# Substitutions in an antibody Fv against a Bradyrhizobium site-specific integrase/recombinase

Target sequence: MILTDRLCEKRVAQRTKFYDRKCPGLYVSITAAGVATFSFKFTDRQTGKQRTGWLGIYNPETFTVEDARSKVYGLKAMGARPWPRPSATRRL

Starting Fv, numbered sequentially along its heavy (H:) and light (L:) chains: VH: QVQLVQSGAEVKKPGASVKVSCKGSGYTFTRYYMHWVRQAPGQRLEWIGEIDPRNGEKKYNQKFKGRVTLTVDISASTAYMELSSLRSEDTAVYYCARISIYSKPFGFDIWGQGTLVTVSS VL: DVVMTQSPLSLPVTPGEPASISCRSSQSLDDDYPPDSFNWYLQKPGQSPQLLIYGVSNRASGVPDRFSGSGSGTDFTLKISRVEAEDVGVYYCMQSEYSPFTFGQGTKVEIK

A model of the two together, with the target as the first chain:
């Protein structure tokens, strides 16, 4: 599907992921608590394994769908390096 | 100072209804979901439901669906929980608690002081 | 509904000693995604619950660093490196991965 800010405000009964058709690899994960988090799937060039990089939490004022897309496009344009795998202790 | 202040204790007979209020202050009311949780004497905490103050959308624990109504008055920064058809097993302390919509922490970071509802003949 | 099971239910401790509380969920609460919908709360005697740990391992504002959380999947642990008198109360785990949100039975920590 094509991600929208409206979709990021959706309520779900359990964690649900929505992948963006406009920005391949970008997805939003929405929890039952209503928290929407953007992530990007990529292939780790050293291991050949698919990895997920954390991008940020949806916020209609500070981190929208288009902001998440722009972050991914910037990483791809720079010959993106593998990110550290997301952990329970989040880092910016 | 961020706080949630609830209405006072209630004593009700079986079959009656109760409406508990929860007034938020010191924060932007529409940036947090409002939840309701109860604790019967000697029992674990039990989630009742939530309301989104932005649009009035609600989710209820199915155990209470049909008996509970959650509402908000944004202009008063106040949430309400109404529980109808009261039974003796509804005797509990009822809490309101908030969860941030857009920021950490994503847990109940502020709780009201609790409202004791006693249901007895 | 996801059942949260705490162990032990009663935990008498000597001040200055460590304490450890287990919580097991009936379903996995996370898999390959960042931070869990798993929290710890403390209810001190006569008080409302207060947020202690969110997202498995993150201390809430004002929570001392003697509290730490860990775990994944179905198994989670809260540790207190050195118990103090102010730490007495009932500790609850909670999951918000699935609706309805559910709490553990509570673990009563008290000074012996």
């Amino acid at each position: 599907m094509i991600l929208t800010d409206r979709l990021c405000e959706k309520r779900v009964a359990q964690r649900t992921k929505f992948y963006d058709r406009k920005c391949p690899g970008l997805y939003v994960s929405i929890t039952a608590a209503g928290v929407a988090t953007f992530s990007f799937k990529f292939t780790d060039r050293q291991t050949g394994k698919q990895r997920t990089g954390w991008l940020g939490i949806y916020n209609p004022e500070t981190f929208t769908v288009e902001d998440a897309r722009s972050k991914v496009y910037g990483l791809k344009a720079m010959g993106a390096r593998p990110w550290p795998r997301p952990s329970a202790t989040r880092r910016l | 100072q961020v706080q949630l202040v609830q209405s006072g204790a209630e004593v009700k007979k079986p079959g009656a209804s109760v409406k508990v209020s929860c007034k938020g202050s010191g924060y932007t009311f529409t940036r947090y979901y409002m939840h309701w949780v109860r604790q019967a004497p000697g029992q674990r905490l039990e989630w009742i439901g939530e309301i989104d103050p932005r649009n009035g959308e609600k989710k209820y624990n199915q155990k209470f669906k049909g008996r509970v109504t959650l509402t908000v008055d944004i202009s008063a920064s106040t949430a309400y929980m109404e529980l109808s058809s009261l039974r003796s097993e509804d005797t509990a302390v009822y809490y309101c608690a908030r969860i941030s919509i857009y920021s950490k922490p994503f847990g109940f970071d502020i709780w009201g002081q609790g409202t004791l509802v006693t249901v007895s003949s | 509904d996801v059942v949260m099971t705490q162990s032990p239910l009663s935990l008498p401790v000597t001040p200055g000693e460590p304490a450890s509380i287990s919580c097991r969920s009936s379903q996995s609460l996370d898999d390959d995604y960042p931070p869990d919908s798993f929290n710890w709360y403390l209810q001190k005697p006569g008080q409302s619950p207060q947020l202690l740990i969110y997202g498995v391992s993150n201390r809430a504002s004002g929570v001392p660093d003697r509290f730490s959380g860990s775990g994944s999947g179905t198994d989670f642990t809260l540790k207190i490196s050195r118990v103090e008198a102010e730490d007495v109360g009932v500790y609850y785990c909670m999951q918000s991965e699935y609706s309805p949100f559910t709490f553990g039975q509570g673990t009563k920590v008290e000074i012996k």

All structures and binding changes described here were computed by a predictive model rather than measured.

## Step 1: L:Y33D

When L:Y33D was applied, binding was predicted to remain about the same. The CDR-L1 tyrosine had only grazed target Y27, whereas aspartate formed a salt bridge with target R15 and a hydrogen bond to S29. These brought no clear advantage, so the starting design remained the parent.

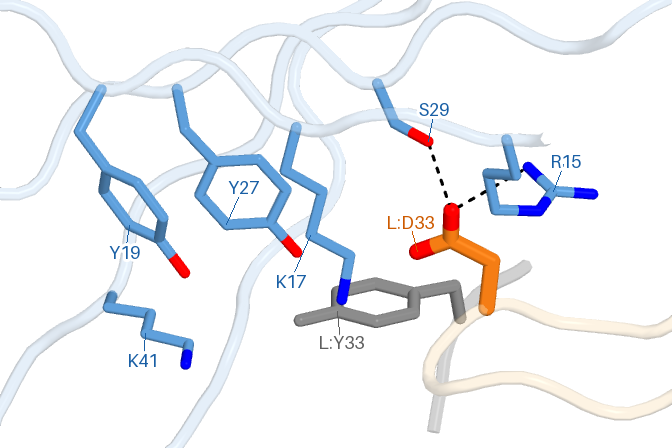
L:Y33D, with the old side chain in gray, the new one in orange, and target residues including R15, Y27 and S29 in blue. The close-ups each come from a single predicted structure, whose polar contacts are dashed; the text goes by what most predictions agree on, which may be fewer bonds.

## Step 2: H:I99F

The takeaway for H:I99F was that predicted binding improved. Isoleucine at this CDR-H3 position had made no consistent contact, but phenylalanine rested against target A33, and nearby H:I101 gained packing with target G34 and V35. The larger ring probably filled space beside the small alanine. This variant became the parent.

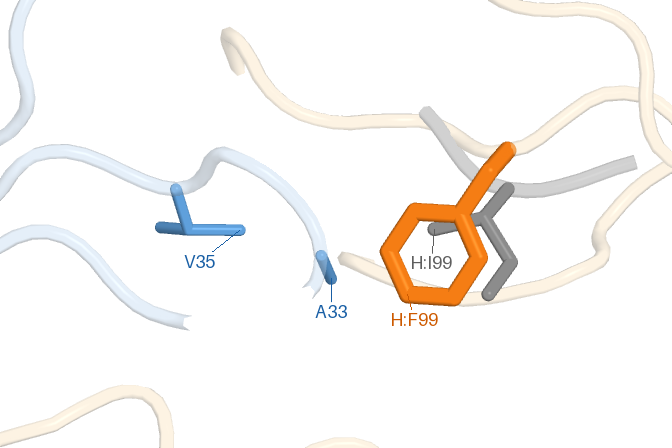
H:I99F beside target A33 and V35.

## Step 3: L:D30F

The L:D30F variant roughly kept the parent's modelled binding strength. Neither side chain at this CDR-L1 position engaged the target steadily, so the ring apparently had nothing to bury itself against. Elsewhere, H:Y33 lost its packing with target R11. The substitution was not kept.

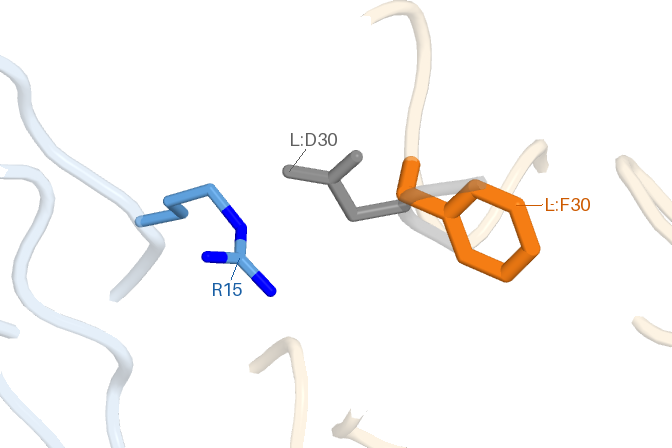
L:D30F with target R15.

## Step 4: H:I101T

The predicted affinity conferred by H:I101T exceeded that of the parent. In CDR-H3, isoleucine had lain against target G34 and V35, while threonine retained only G34. However, H:F106 gained packing with target L92, and L:E97 gained a backbone hydrogen bond with target R15. The smaller, more polar residue may have let the surrounding loops settle better. The new parent carried both H:I99F and H:I101T.

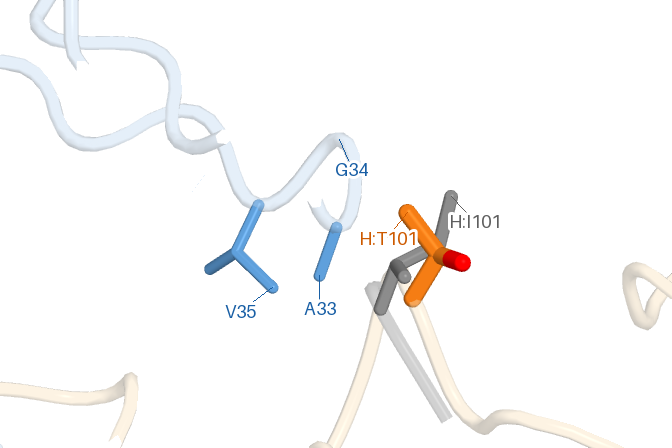
H:I101T beside target A33, G34 and V35.

## Step 5: H:K104P

After H:K104P, computed binding remained comparable. The CDR-H3 lysine had only brushed target L92, and proline made no lasting contact. H:F106 also lost its packing with L92, suggesting that this contact was dispensable. The parent was retained.

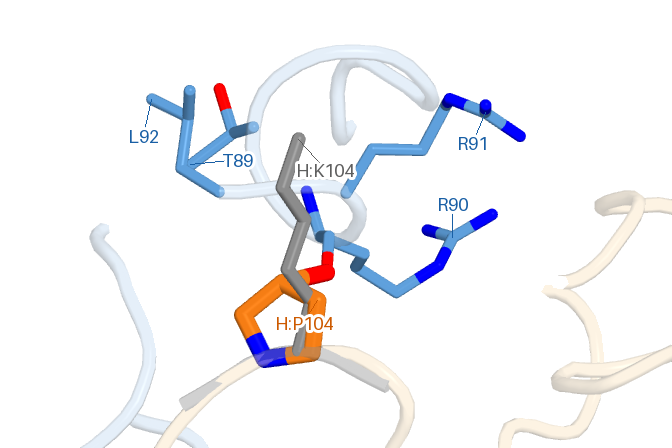
H:K104P with target residues T89 to L92.

## Step 6: L:D30G

With L:D30G applied, binding was expected to persist essentially unchanged. Glycine gave up a marginal contact with target R15, which gained a hydrogen bond from L:S37. Meanwhile, L:D32, L:Y33 and L:D36 lost their respective hydrogen bonds to target Y27, T52 and T37. CDR-L1 seemed able to rearrange at little cost, and the parent stayed.

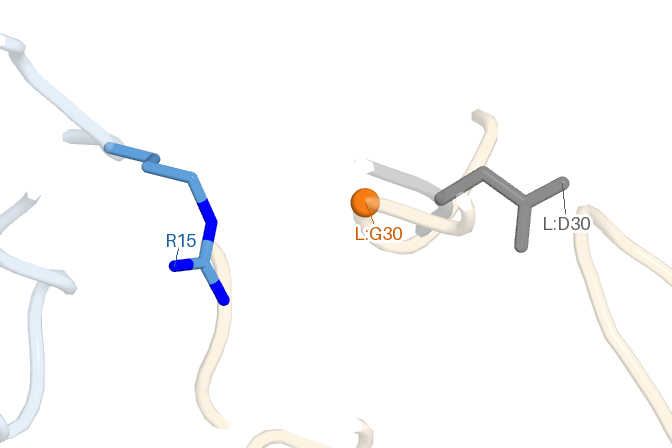
L:D30G with target R15.

## Step 7: L:E97D

For L:E97D, the takeaway was that modelled binding held steady. The shorter acid preserved this CDR-L3 residue's salt bridge and packing with target R15, along with its backbone hydrogen bonds to R15 and A32. L:D31 added a hydrogen bond to target S29. Either acid appeared to suit the arginine, and glutamate was retained.

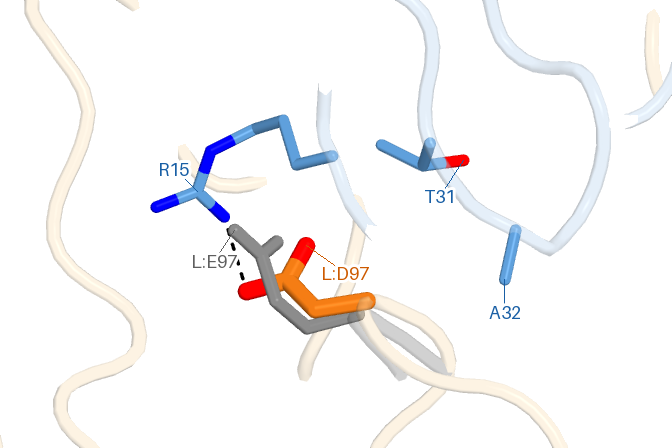
L:E97D beside target R15, T31 and A32.

## Step 8: H:F99N

The interaction made by the H:F99N variant was predicted to be far weaker than the parent's. Asparagine scarcely reached target A33, where the ring had packed, and H:F106 lost its packing with target L92. A small polar amide was probably a poor partner for alanine's methyl group. Phenylalanine stayed.

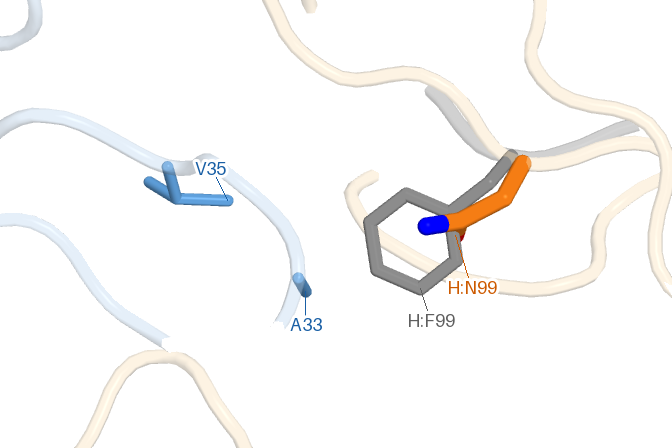
H:F99N with target A33 and V35.

## Step 9: H:Y102W

The computed affinity with H:Y102W roughly equalled the parent's. Like the CDR-H3 tyrosine, tryptophan lay across target Y58, N59 and P60 and made a backbone hydrogen bond to N59. It also reached target E9, but the added coverage gave no clear benefit and the substitution was not carried forward.

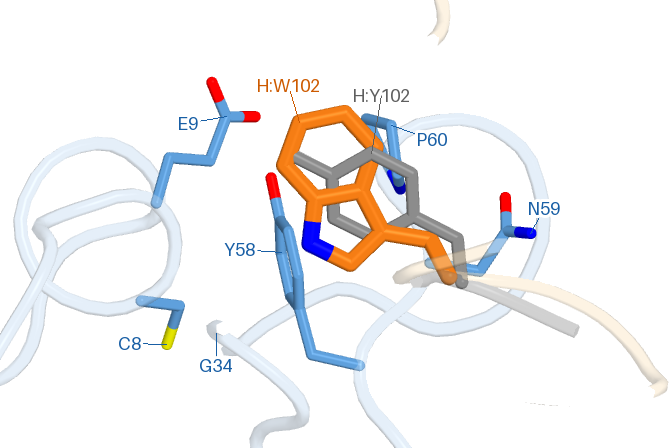
H:Y102W with target residues including E9, Y58, N59 and P60.

## Step 10: H:F99M

After H:F99M, predicted binding deteriorated. Methionine only skimmed target A33, and L:E97 lost its packing with target R15. New contacts from H:Y102, L:D31 and L:Y33, to target E9, S29 and R85 respectively, did not compensate. Because isoleucine and methionine both trailed phenylalanine, the broad, rigid ring probably offered more than hydrophobicity alone. The parent was kept.

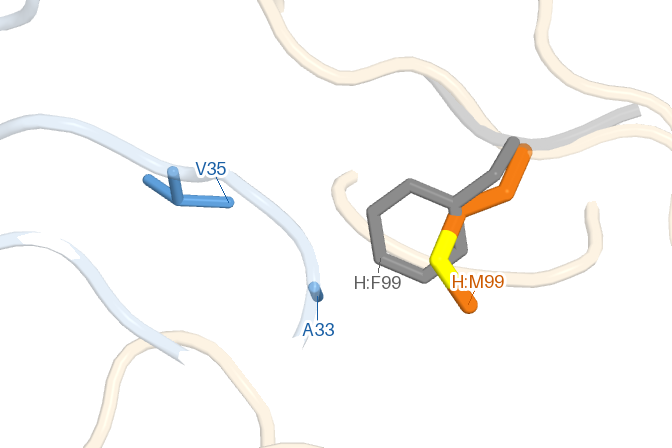
H:F99M with target A33 and V35.

## Step 11: H:Y102I

When H:Y102I was applied, the hold on the target was expected to weaken. Isoleucine still touched target N59 but lost the backbone hydrogen bond to it and the packing with Y58 and P60. Hydrogen bonds from L:D36 to target T37 and from L:E97 to target R15 also disappeared. A compact, branched side chain apparently could not span this loop as the aromatic ones had, and tyrosine stayed.

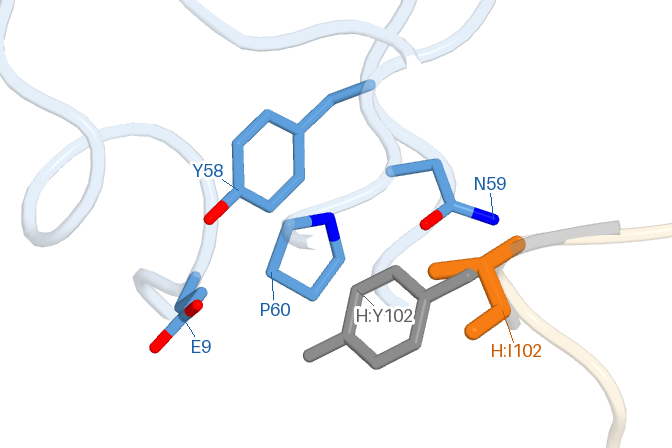
H:Y102I with target E9, Y58, N59 and P60.

## Step 12: H:E50Y

The takeaway for H:E50Y was a sharp fall in predicted binding. The CDR-H2 glutamate had formed a salt bridge with target R11, whereas tyrosine merely leaned against it. H:D52 picked up a salt bridge with R11, but H:K59 lost its hydrogen bond to the backbone of target V12. The arginine seemed to favor an acid at this particular position, although tyrosine's bulk may also have contributed. The substitution was discarded.

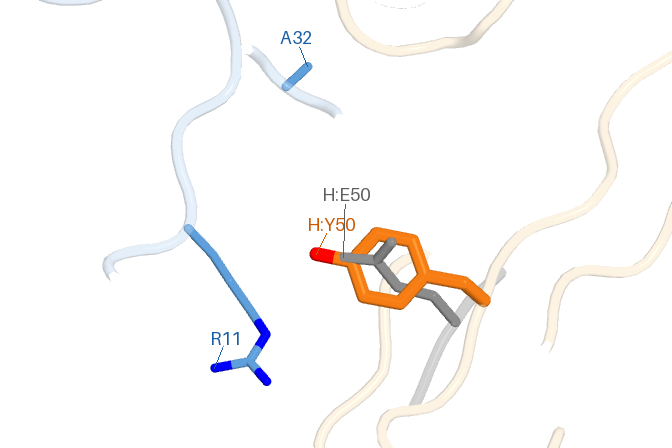
H:E50Y beside target R11 and A32.

## Step 13: H:Y33F

The H:Y33F variant's modelled interaction was about as strong as the parent's. Both rings at this CDR-H1 position packed against target R11, suggesting that the hydroxyl added little. H:F106 again lost its packing with target L92, and the parent went forward unchanged.

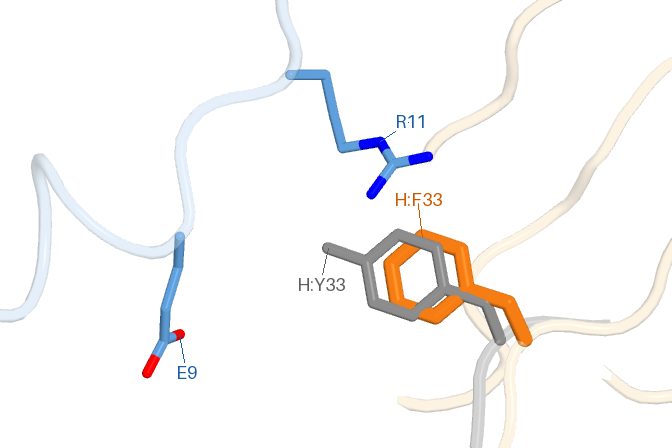
H:Y33F beside target E9 and R11.

## Step 14: L:P35Q

The affinity predicted for L:P35Q was close to that of the parent. The CDR-L1 proline had lightly touched target R91, and glutamine found no stable partner. H:Y102 gained a hydrogen bond to target E9 while L:D31 lost its salt bridge with target R15, changes that may have offset each other. Proline was retained.

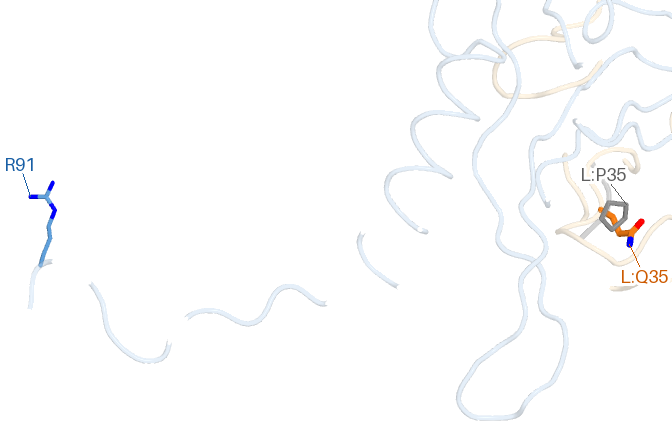
L:P35Q with target R91.

## Step 15: H:Y102G

After H:Y102G, computed binding deteriorated greatly. Glycine kept the backbone hydrogen bond to target N59 but had no side chain to cover Y58, N59 and P60. H:T101 gained packing with target V35, while H:F106, L:D36 and L:S96 lost contacts with target L92, T37 and A33 respectively. Lost packing, perhaps compounded by a more flexible CDR-H3, was the likely cause. The parent stayed.

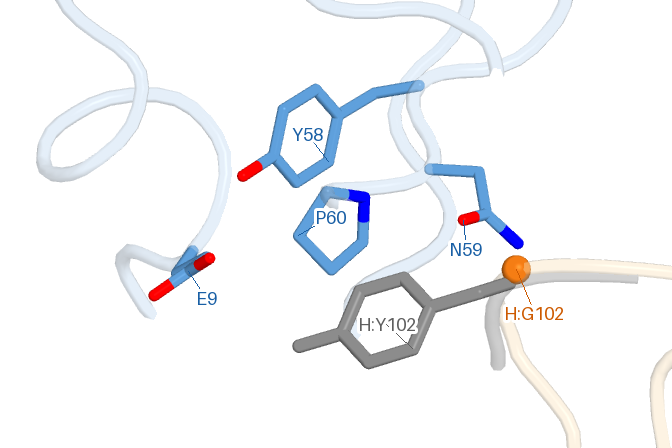
H:Y102G with target E9, Y58, N59 and P60.

## Step 16: L:P34W

With L:P34W applied, binding was predicted to stay much the same. The CDR-L1 proline had packed against target R91 and made a backbone hydrogen bond to it. Tryptophan lost that bond but extended the packing to target W54 and P86, and H:T101 gained a hydrogen bond to the backbone of target A33. The wider footprint brought no net gain, and the substitution was not kept.

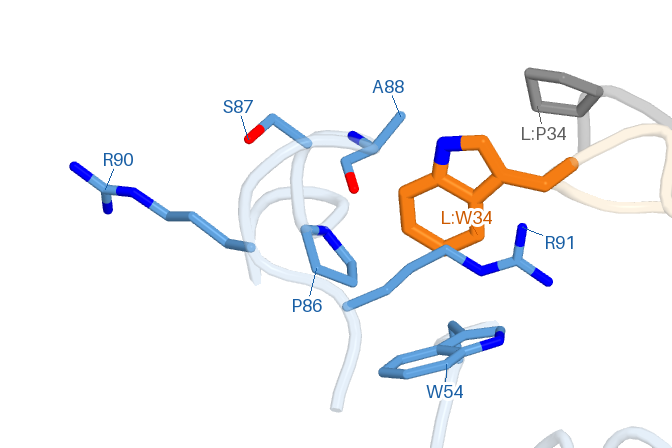
L:P34W among target residues including W54, P86 and R91.

## Step 17: H:R31K

For H:R31K, the takeaway was that expected binding held steady. Lysine preserved the CDR-H1 salt bridge with target E61, suggesting that either positive side chain would serve. L:D31 also gained a hydrogen bond to target S29. Arginine was retained.

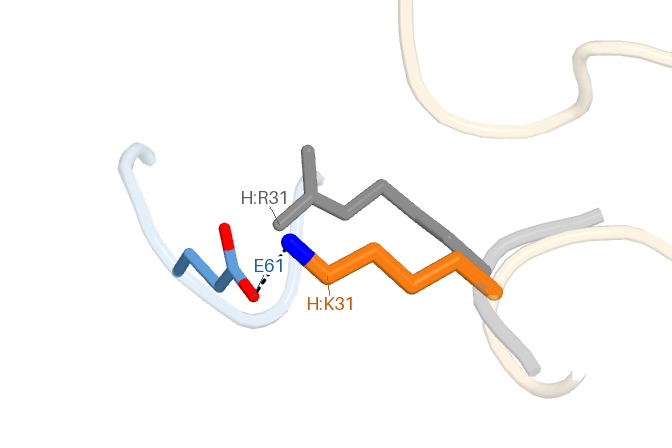
H:R31K beside target E61.

## The resulting design

The best design carried H:I99F and H:I101T. It was predicted to bind far better than the starting Fv, with moderate confidence in its modelled interface.

Final sequence: VH: QVQLVQSGAEVKKPGASVKVSCKGSGYTFTRYYMHWVRQAPGQRLEWIGEIDPRNGEKKYNQKFKGRVTLTVDISASTAYMELSSLRSEDTAVYYCARFSTYSKPFGFDIWGQGTLVTVSS VL: DVVMTQSPLSLPVTPGEPASISCRSSQSLDDDYPPDSFNWYLQKPGQSPQLLIYGVSNRASGVPDRFSGSGSGTDFTLKISRVEAEDVGVYYCMQSEYSPFTFGQGTKVEIK

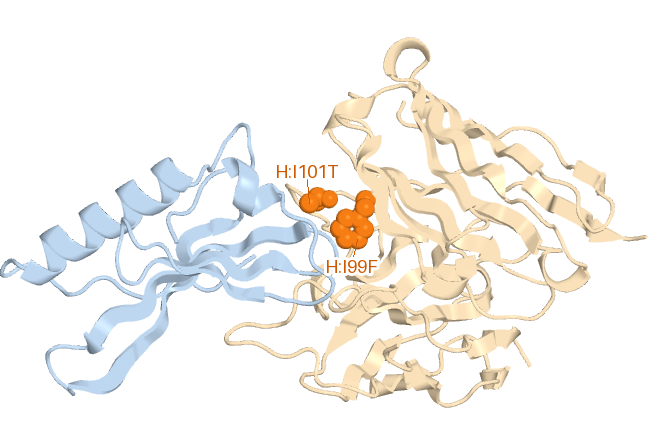
The whole final complex, with the target in pale blue, the binder in pale orange, and the H:I99F and H:I101T side chains as orange spheres.

## What this target wants from a binder

The predictions pointed most clearly to three positions. They favored phenylalanine at H:99 against target A33, tyrosine or tryptophan at H:102 across target Y58 to P60, and glutamate at H:50 opposite target R11. At H:101, beside target G34, they preferred threonine to isoleucine, possibly through its effect on neighboring loops.

Conservative exchanges were tolerated where the contact survived: either acid at L:97 for target R15, arginine or lysine at H:31 for target E61, and tyrosine or phenylalanine at H:33 for target R11. The substitutions tried in CDR-L1 and at H:104 made little predicted difference, even when they added contacts.

The changes to avoid, according to the predictions, were replacing the rings at H:99 or H:102 with aliphatic, small or polar nonaromatic residues, and trading the acid at H:50 for a bulky neutral ring.